# Shaping a nanobody against a Chryseobacterium DUF4139 protein

The target is a DUF4139 domain-containing protein from an unclassified Chryseobacterium, and the sequence may represent just one domain.

Target sequence: MNDKANEKFFSSYQEKTFTYDLIIHNNKKEVITIDIKDQIPLSKDESIKIELLQSDNADVDKEKGFLSWNVKISPSETKKFRVSYKVRYPKDFSLSNLK

Starting nanobody (VHH): QVQLVESGGGLVQAGGSLRLSCAASGRTSSINGMGWFRQAPGKEREIVGAIYLRIELIYYADSVRGRVTISRDYAQNTVYLQMNSLKPEDTAVYYCAATRDRDPLSIIDEDAYDYWGQGTQVTVSS

Backbone model:
Amino acid sequence: MNDKANEKFFSSYQEKTFTYDLIIHNNKKEVITIDIKDQIPLSKDESIKIELLQSDNADVDKEKGFLSWNVKISPSETKKFRVSYKVRYPKDFSLSNLK
Amino acid sequence: QVQLVESGGGLVQAGGSLRLSCAASGRTSSINGMGWFRQAPGKEREIVGAIYLRIELIYYADSVRGRVTISRDYAQNTVYLQMNSLKPEDTAVYYCAATRDRDPLSIIDEDAYDYWGQGTQVTVSS
Repeated sequence: MNDKANEKFFSSYQEKTFTYDLIIHNNKKEVITIDIKDQIPLSKDESIKIELLQSDNADVDKEKGFLSWNVKISPSETKKFRVSYKVRYPKDFSLSNLK
Repeated sequence: QVQLVESGGGLVQAGGSLRLSCAASGRTSSINGMGWFRQAPGKEREIVGAIYLRIELIYYADSVRGRVTISRDYAQNTVYLQMNSLKPEDTAVYYCAATRDRDPLSIIDEDAYDYWGQGTQVTVSS
């Protein structure tokens, strides 16, 4: 039996932060305009909380977890967009089950 | 190993709309991007737009930006090109193509494309 002090706070929960970079380099001779869309996980399980920490000026649809950027990239330019989010979950849950 | 079949071409009046479809079959899991290209008589083939499938990164050529939309149907391995406000200069054979290149911006480079469809004619009358 886990620590069941019926505390509603964090003794039976874990947190993990996921951070990644979307890196795009333009090797063409002209400015390229692109639309980028990405998605962070959603959960319908109230015991799992997802908090967006960084999205580098993305337009955010919190209901669907969509991040979007409209980006102009000059010749030879590299753009980087960092996405970071935190997941708080029960210790007996496998994060591989997130969609 | 990948087959691409275009459909939806035809004759349309200027100002009209057409939706092109590209169905992919075979070893489609190796495909990282898909693109639409067109070639008018006497001209070089040019990109219309493309999508990188691992993250939804979409490119549109300036000549069509604002008038076309690329979308996909994961269940049917199909990519669509919706064309609106068509002009006579949009008349061309339209080709679907697919790339295995993992660089997202390879979708803009015609030379990165490994698989090509047969093409479908789009004719826009004035």

The target's site includes strand residues I24–N26, I32–D38, F66, N70 and I73, along with loop residues N27, K28 and E30. Numbering runs sequentially along each chain and follows no antibody scheme.

All structures and binding effects here are computed, and only experiments could confirm them. Each round makes replacements in the reference, the best design so far. The first reference is the starting nanobody, which cannot be placed confidently on the target.

## Round 1

What does D109→W do in the binder's CDR3 loop, where the aspartate has no established contacts?

Prediction: The variant comes out behind and is dropped. It too lacks a reliable placement, so contacts cannot explain the difference.

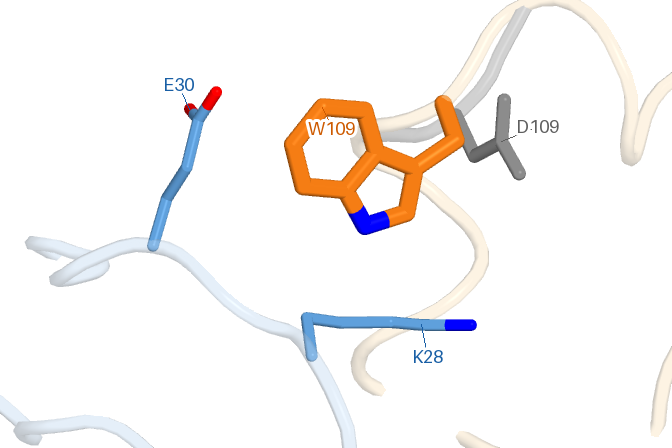
D109→W near target K28 and E30, with the old binder laid onto the new pose, the old side chain gray, the new one orange and target residues blue. Here and below, any dashes link polar atoms that lie close in one sampled model; the text goes by what most predictions agree on, which may be fewer bonds.

## Round 2

Neither I55 nor L57, in the binder's CDR2 loop, has a known partner. What follows from I55→V with L57→I?

Prediction: The pair is predicted to strengthen binding and enters the reference. A defined pose appears, with V55 against target L22 and I57 against target I24, I34 and I36. These branched side chains plausibly suit that hydrophobic patch, though their contributions cannot be separated.

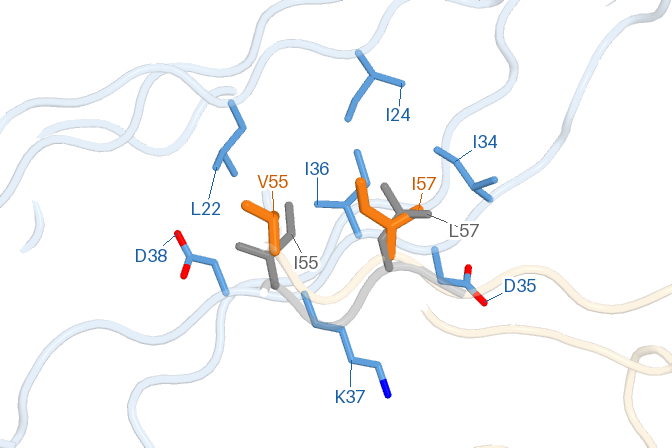
L57→I and I55→V with target L22, I24 and I34–D38.

## Round 3

In CDR3, D103 grazes target N27, while L105 rests on target I24, N26 and I34. How do D103→E and L105→T fare?

Prediction: They are expected to make a much weaker binder, with no dependable pose, and are discarded. The smaller, polar threonine may cover the isoleucines poorly, but the longer acid could also contribute.

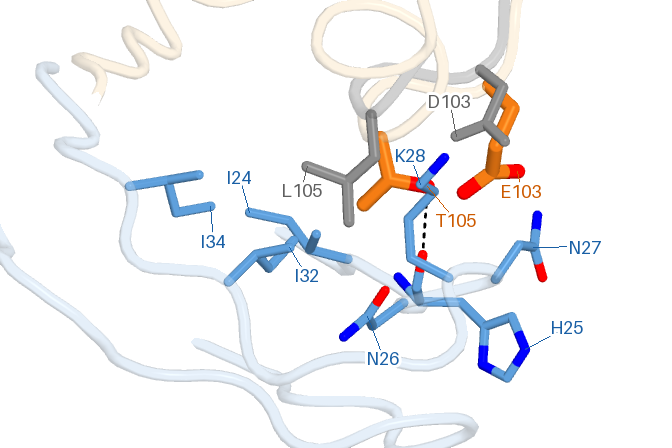
L105→T and D103→E with target I24–K28, I32 and I34.

## Round 4

Binder I58, in CDR2, forms a backbone-to-backbone hydrogen bond with target D35. Does I58→M matter?

Prediction: Methionine comes out ahead and is kept. The backbone bond persists, and the residue now also packs against D35. A longer, flexible side chain probably lies across the target strand more easily.

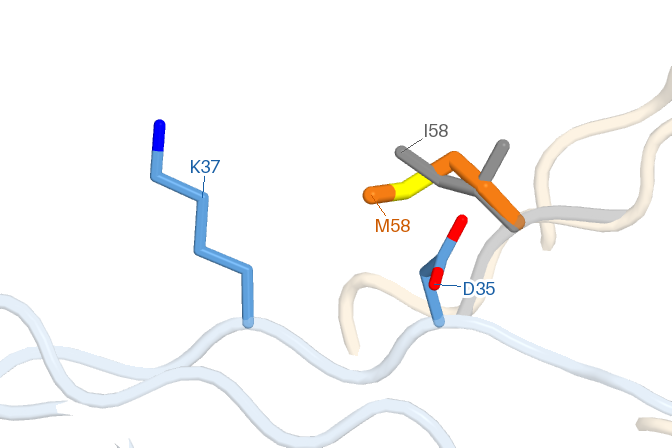
I58→M with target D35 and K37.

## Round 5

Binder Y59, in CDR2, leans on target I32, and D109 forms a salt bridge with target K28. What about Y59→I with D109→T?

Prediction: This variant falls far behind in the prediction and loses its defined pose, so the reference stands. Removing the aromatic ring, the charge pair or both may be responsible.

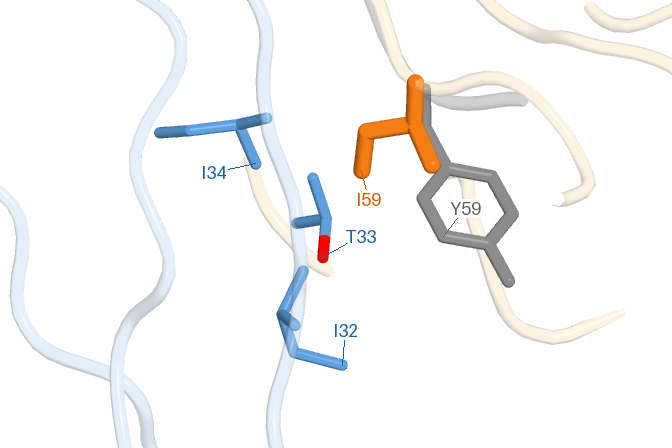
Y59→I with target I32, T33 and I34.

## Round 6

Binder E56, in CDR2, packs against target K37 and shares a backbone hydrogen bond with it. I57 covers target I24, I34 and I36, and D109 pairs with target K28. How does the binder respond to E56→I, I57→D and D109→N?

Prediction: The trio is predicted to weaken binding greatly and is set aside, with its placement uncertain. Aspartate is a likely culprit, since burying a charge among isoleucines is costly, but it is not tested alone.

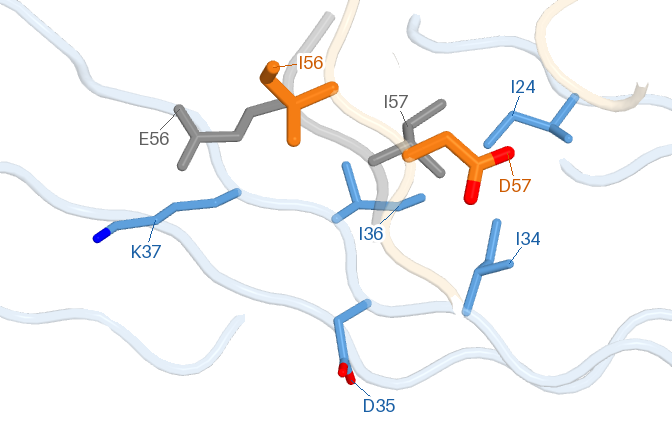
E56→I and I57→D with target I24 and I34–K37, the variant laid onto the earlier design's pose.

## Round 7

Binder V55 brushes target L22, M58 bonds to and packs against target D35, and I108 in CDR3 contacts target K28 and I32. What comes of V55→I, M58→I and I108→L?

Prediction: A much weaker binder is expected, with no trustworthy pose, and the reference holds. Reversing the gain at 58 probably contributes, although all three replacements preserve hydrophobic character.

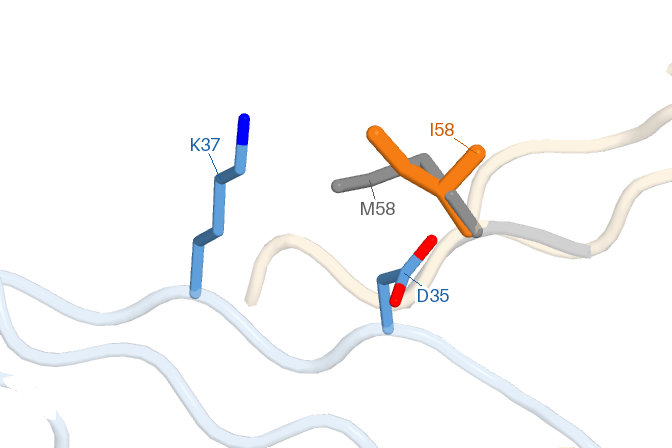
M58→I with target D35 and K37.

## Round 8

Binder E56 lies along target K37, Y59 touches target I32, and D103 now hydrogen-bonds to target N27. Where do E56→H, Y59→F and D103→F lead?

Prediction: The design comes out far behind, cannot be placed reliably and is dropped. Phenylalanine cannot reproduce the aspartate's side-chain hydrogen bonding, which is one possible cause among three.

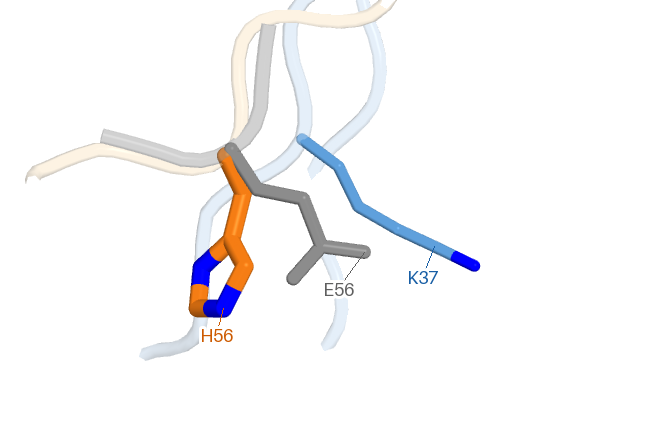
E56→H with target K37.

## Round 9

With binder E56 still against target K37 and Y59 against target I32, what is the effect of shortening both through E56→D and Y59→S?

Prediction: Modelled binding weakens sharply and the pose becomes uncertain, so neither is kept. The charge survives, which suggests that lost reach or packing surface matters at one or both positions.

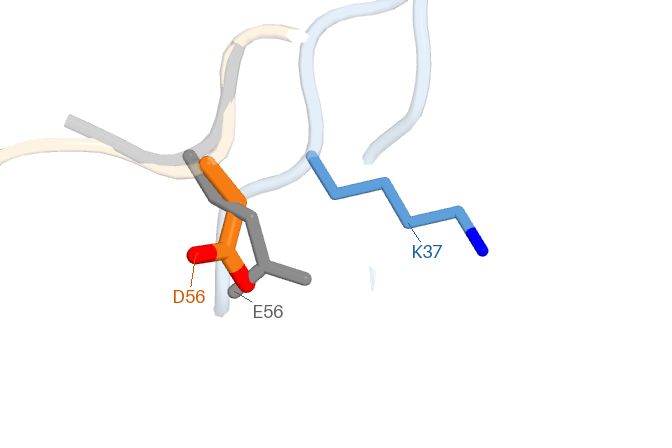
E56→D with target K37.

## Round 10

Binder V55 sits at the edge of target L22, I57 covers target I24, I34 and I36, and D109 pairs with target K28. What do V55→W, I57→L and D109→N produce?

Prediction: They are expected to yield a weaker binder and are not retained. The nanobody adopts a different pose. W55 packs against target F18, P41, I50, Y85, V87 and L95 and hydrogen-bonds to Y85. L57 meets target F93 and L95, while N109 skims target N6. Extensive packing around the tryptophan apparently fails to make up for the former interface.

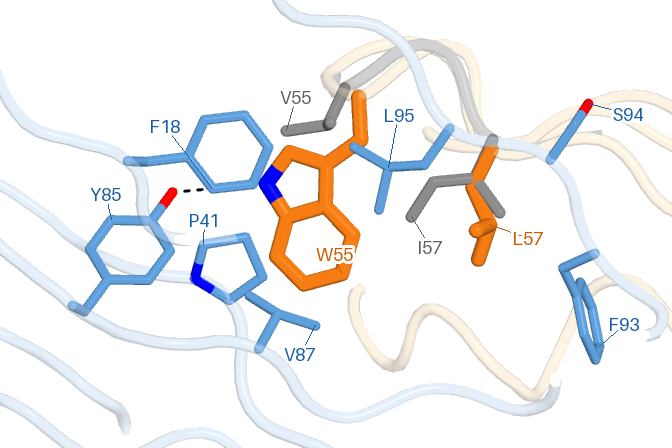
V55→W and I57→L with target F18, P41, Y85, V87 and F93–L95, the old binder laid onto the new pose.

## Round 11

Binder I57, Y59 and L105 together cover target I24, N26, I32, I34 and I36. How do I57→T, Y59→D and L105→D compare?

Prediction: They land far behind in the prediction, without a settled pose, and are discarded. Polar and charged groups probably lose their water here without finding compensating partners on a largely hydrophobic surface.

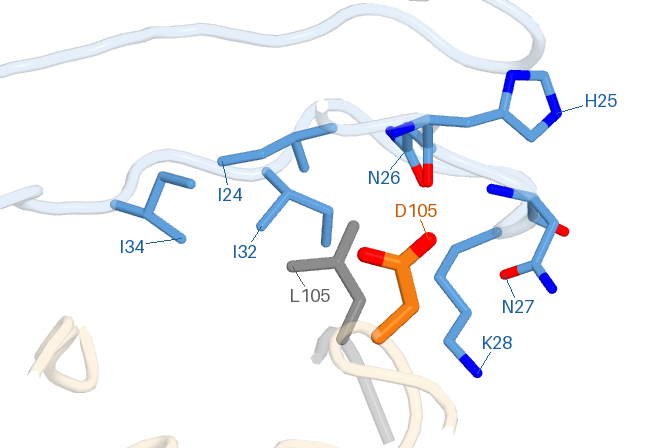
L105→D with target I24–K28, I32 and I34, the variant laid onto the earlier design's pose.

## Round 12

Binder E56 meets target K37 through packing and a backbone hydrogen bond. What does E56→W do alone?

Prediction: It is predicted to weaken binding, leaving the reference unchanged. W56 keeps both K37 interactions and reaches target F66, while binder Y59 gains contact with target I34. These added contacts do not explain the setback, though losing an acid near a lysine might.

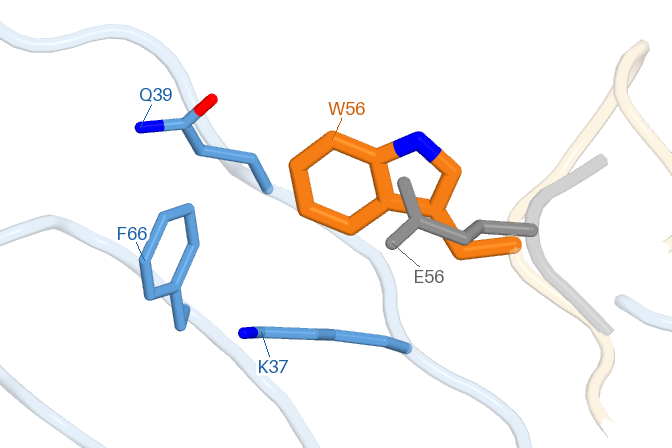
E56→W with target K37, Q39 and F66.

## Round 13

Binder E56 lies along target K37, I108 rests on target K28 and I32, and D109 forms its salt bridge with K28. What if E56→W comes with I108→A and D109→Q?

Prediction: This combination comes out ahead, and all three enter the reference. W56 again holds target K37 and reaches F66, while A108 only grazes target I32. Target K28 now has hydrogen bonds to binder Q109 and S106, a salt bridge to D103, and packing from L105 and Q109. Binder I57 loses contact with target I24, and framework R65 stops packing against target T33.

Compared with round 12, the gain comes from the CDR3 replacements, taken as a pair. They may let the loop settle more closely around the lysine.

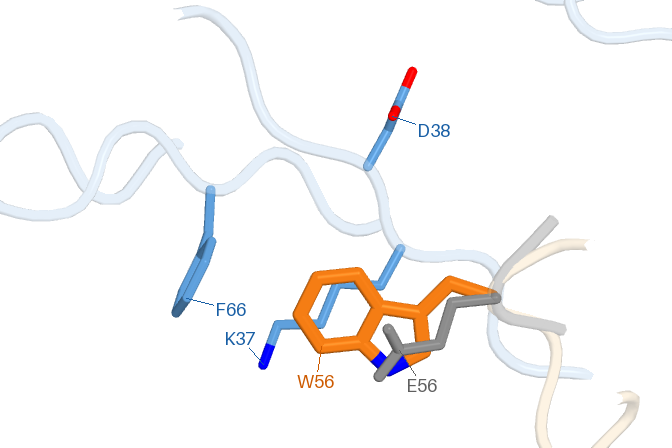
E56→W with target K37, D38 and F66.

## Round 14

Binder Y59 rests on target I32, which A108 just reaches. What is the result of Y59→N with A108→W?

Prediction: Binding is predicted to weaken greatly, no clear pose remains, and both are dropped. Tryptophan may crowd CDR3, while asparagine gives up aromatic surface.

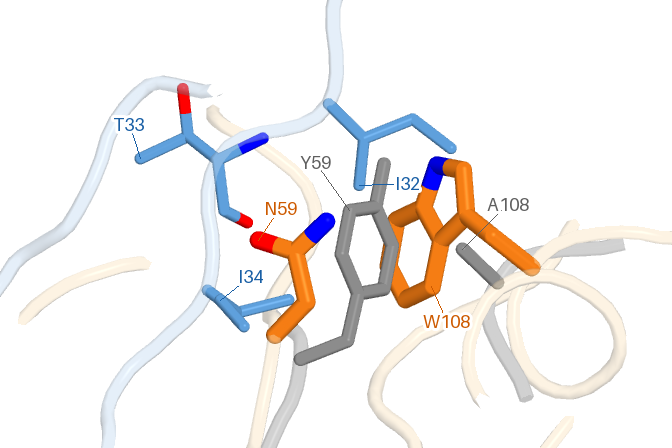
Y59→N and A108→W with target I32, T33 and I34, the variant laid onto the earlier design's pose.

## Round 15

Binder V55 now has no consistent target contact. Does V55→E make a difference?

Prediction: The variant is expected to be a stronger binder and becomes the reference. E55 has no lasting partner either, but binder M58 gains packing on target K37 as Y59 leaves target I32. The benefit may be indirect, and the contacts do not clearly explain it.

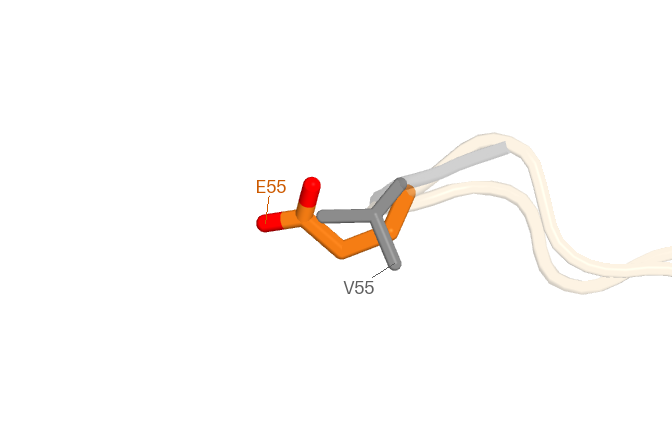
V55→E, with no target residue close enough to be drawn.

## Round 16

Binder D103 forms a salt bridge with target K28. How does the similarly sized replacement D103→L fare?

Prediction: It comes out far behind, with no reliable placement, and is discarded. Leucine can neither pair with the lysine's charge nor accept a side-chain hydrogen bond, so polar recognition here appears important.

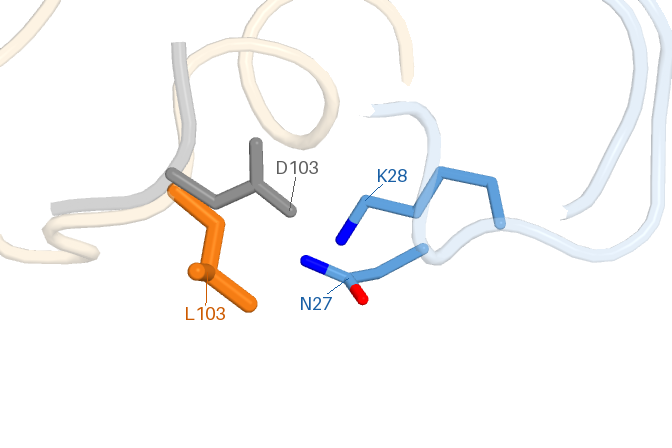
D103→L with target N27 and K28, the variant laid onto the earlier design's pose.

## Round 17

Binder A108 makes only glancing contact with target I32. What does A108→F bring?

Prediction: A much weaker binder is expected, its pose is uncertain, and alanine stays. The ring probably disrupts the loop's fit near target K28, consistent with the tryptophan variant in round 14.

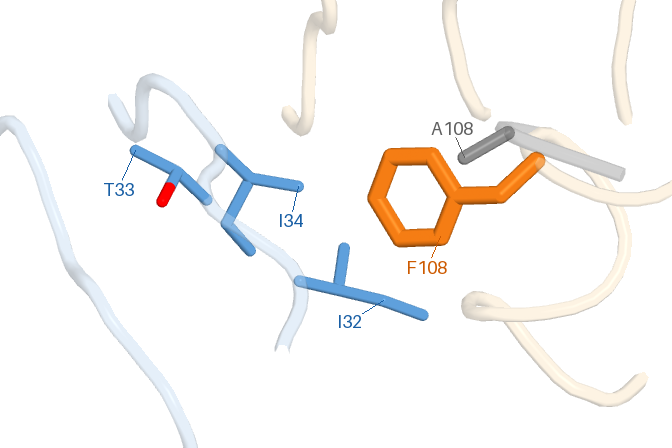
A108→F with target I32, T33 and I34, the variant laid onto the earlier design's pose.

## The resulting design

The best design comes from round 15. It is predicted to bind far better than the start and has a confidently modelled interface. It carries I55→E, E56→W, L57→I, I58→M, I108→A and D109→Q.

Final sequence: QVQLVESGGGLVQAGGSLRLSCAASGRTSSINGMGWFRQAPGKEREIVGAIYLREWIMYYADSVRGRVTISRDYAQNTVYLQMNSLKPEDTAVYYCAATRDRDPLSIAQEDAYDYWGQGTQVTVSS

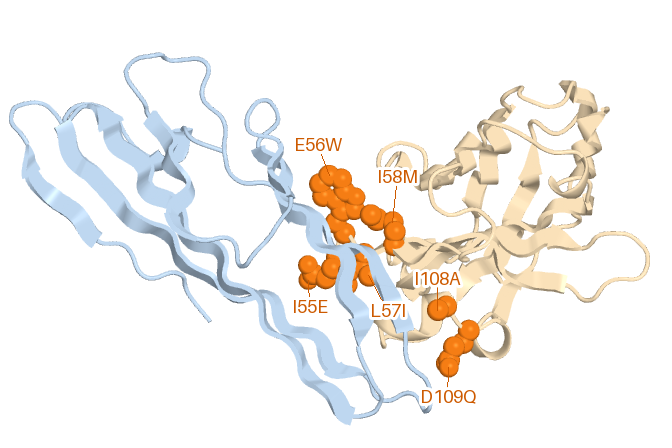
The whole final complex, with the target pale blue, the binder pale orange and side chains that differ from the start as orange spheres.

## What the predictions favor

Along the target strand, the predictions favor backbone pairing backed by side-chain packing. Binder W56 bonds to target K37 and packs against K37, D38 and F66, though it features in a gain only alongside the CDR3 replacements. Flexible M58 bonds to target D35 and covers D35 and K37. From the framework, Y60 packs against D35 and R65 forms a salt bridge with it.

The target's isoleucines suit aliphatic partners, with binder I57 on I34 and L105 spanning I24, I32 and I34 as well as N26 and K28. Target K28 suits an acid at binder position 103, supported by hydrogen bonds from S106 and Q109. A small residue fits at 108, and glutamate is preferred to valine at 55, away from direct contact.

The predictions argue against aromatic bulk at binder position 108 and hydrophobic residues at 103. Polar replacements at 57 or 105, and any replacement of Y59, also warrant caution, although these are tested only in combinations.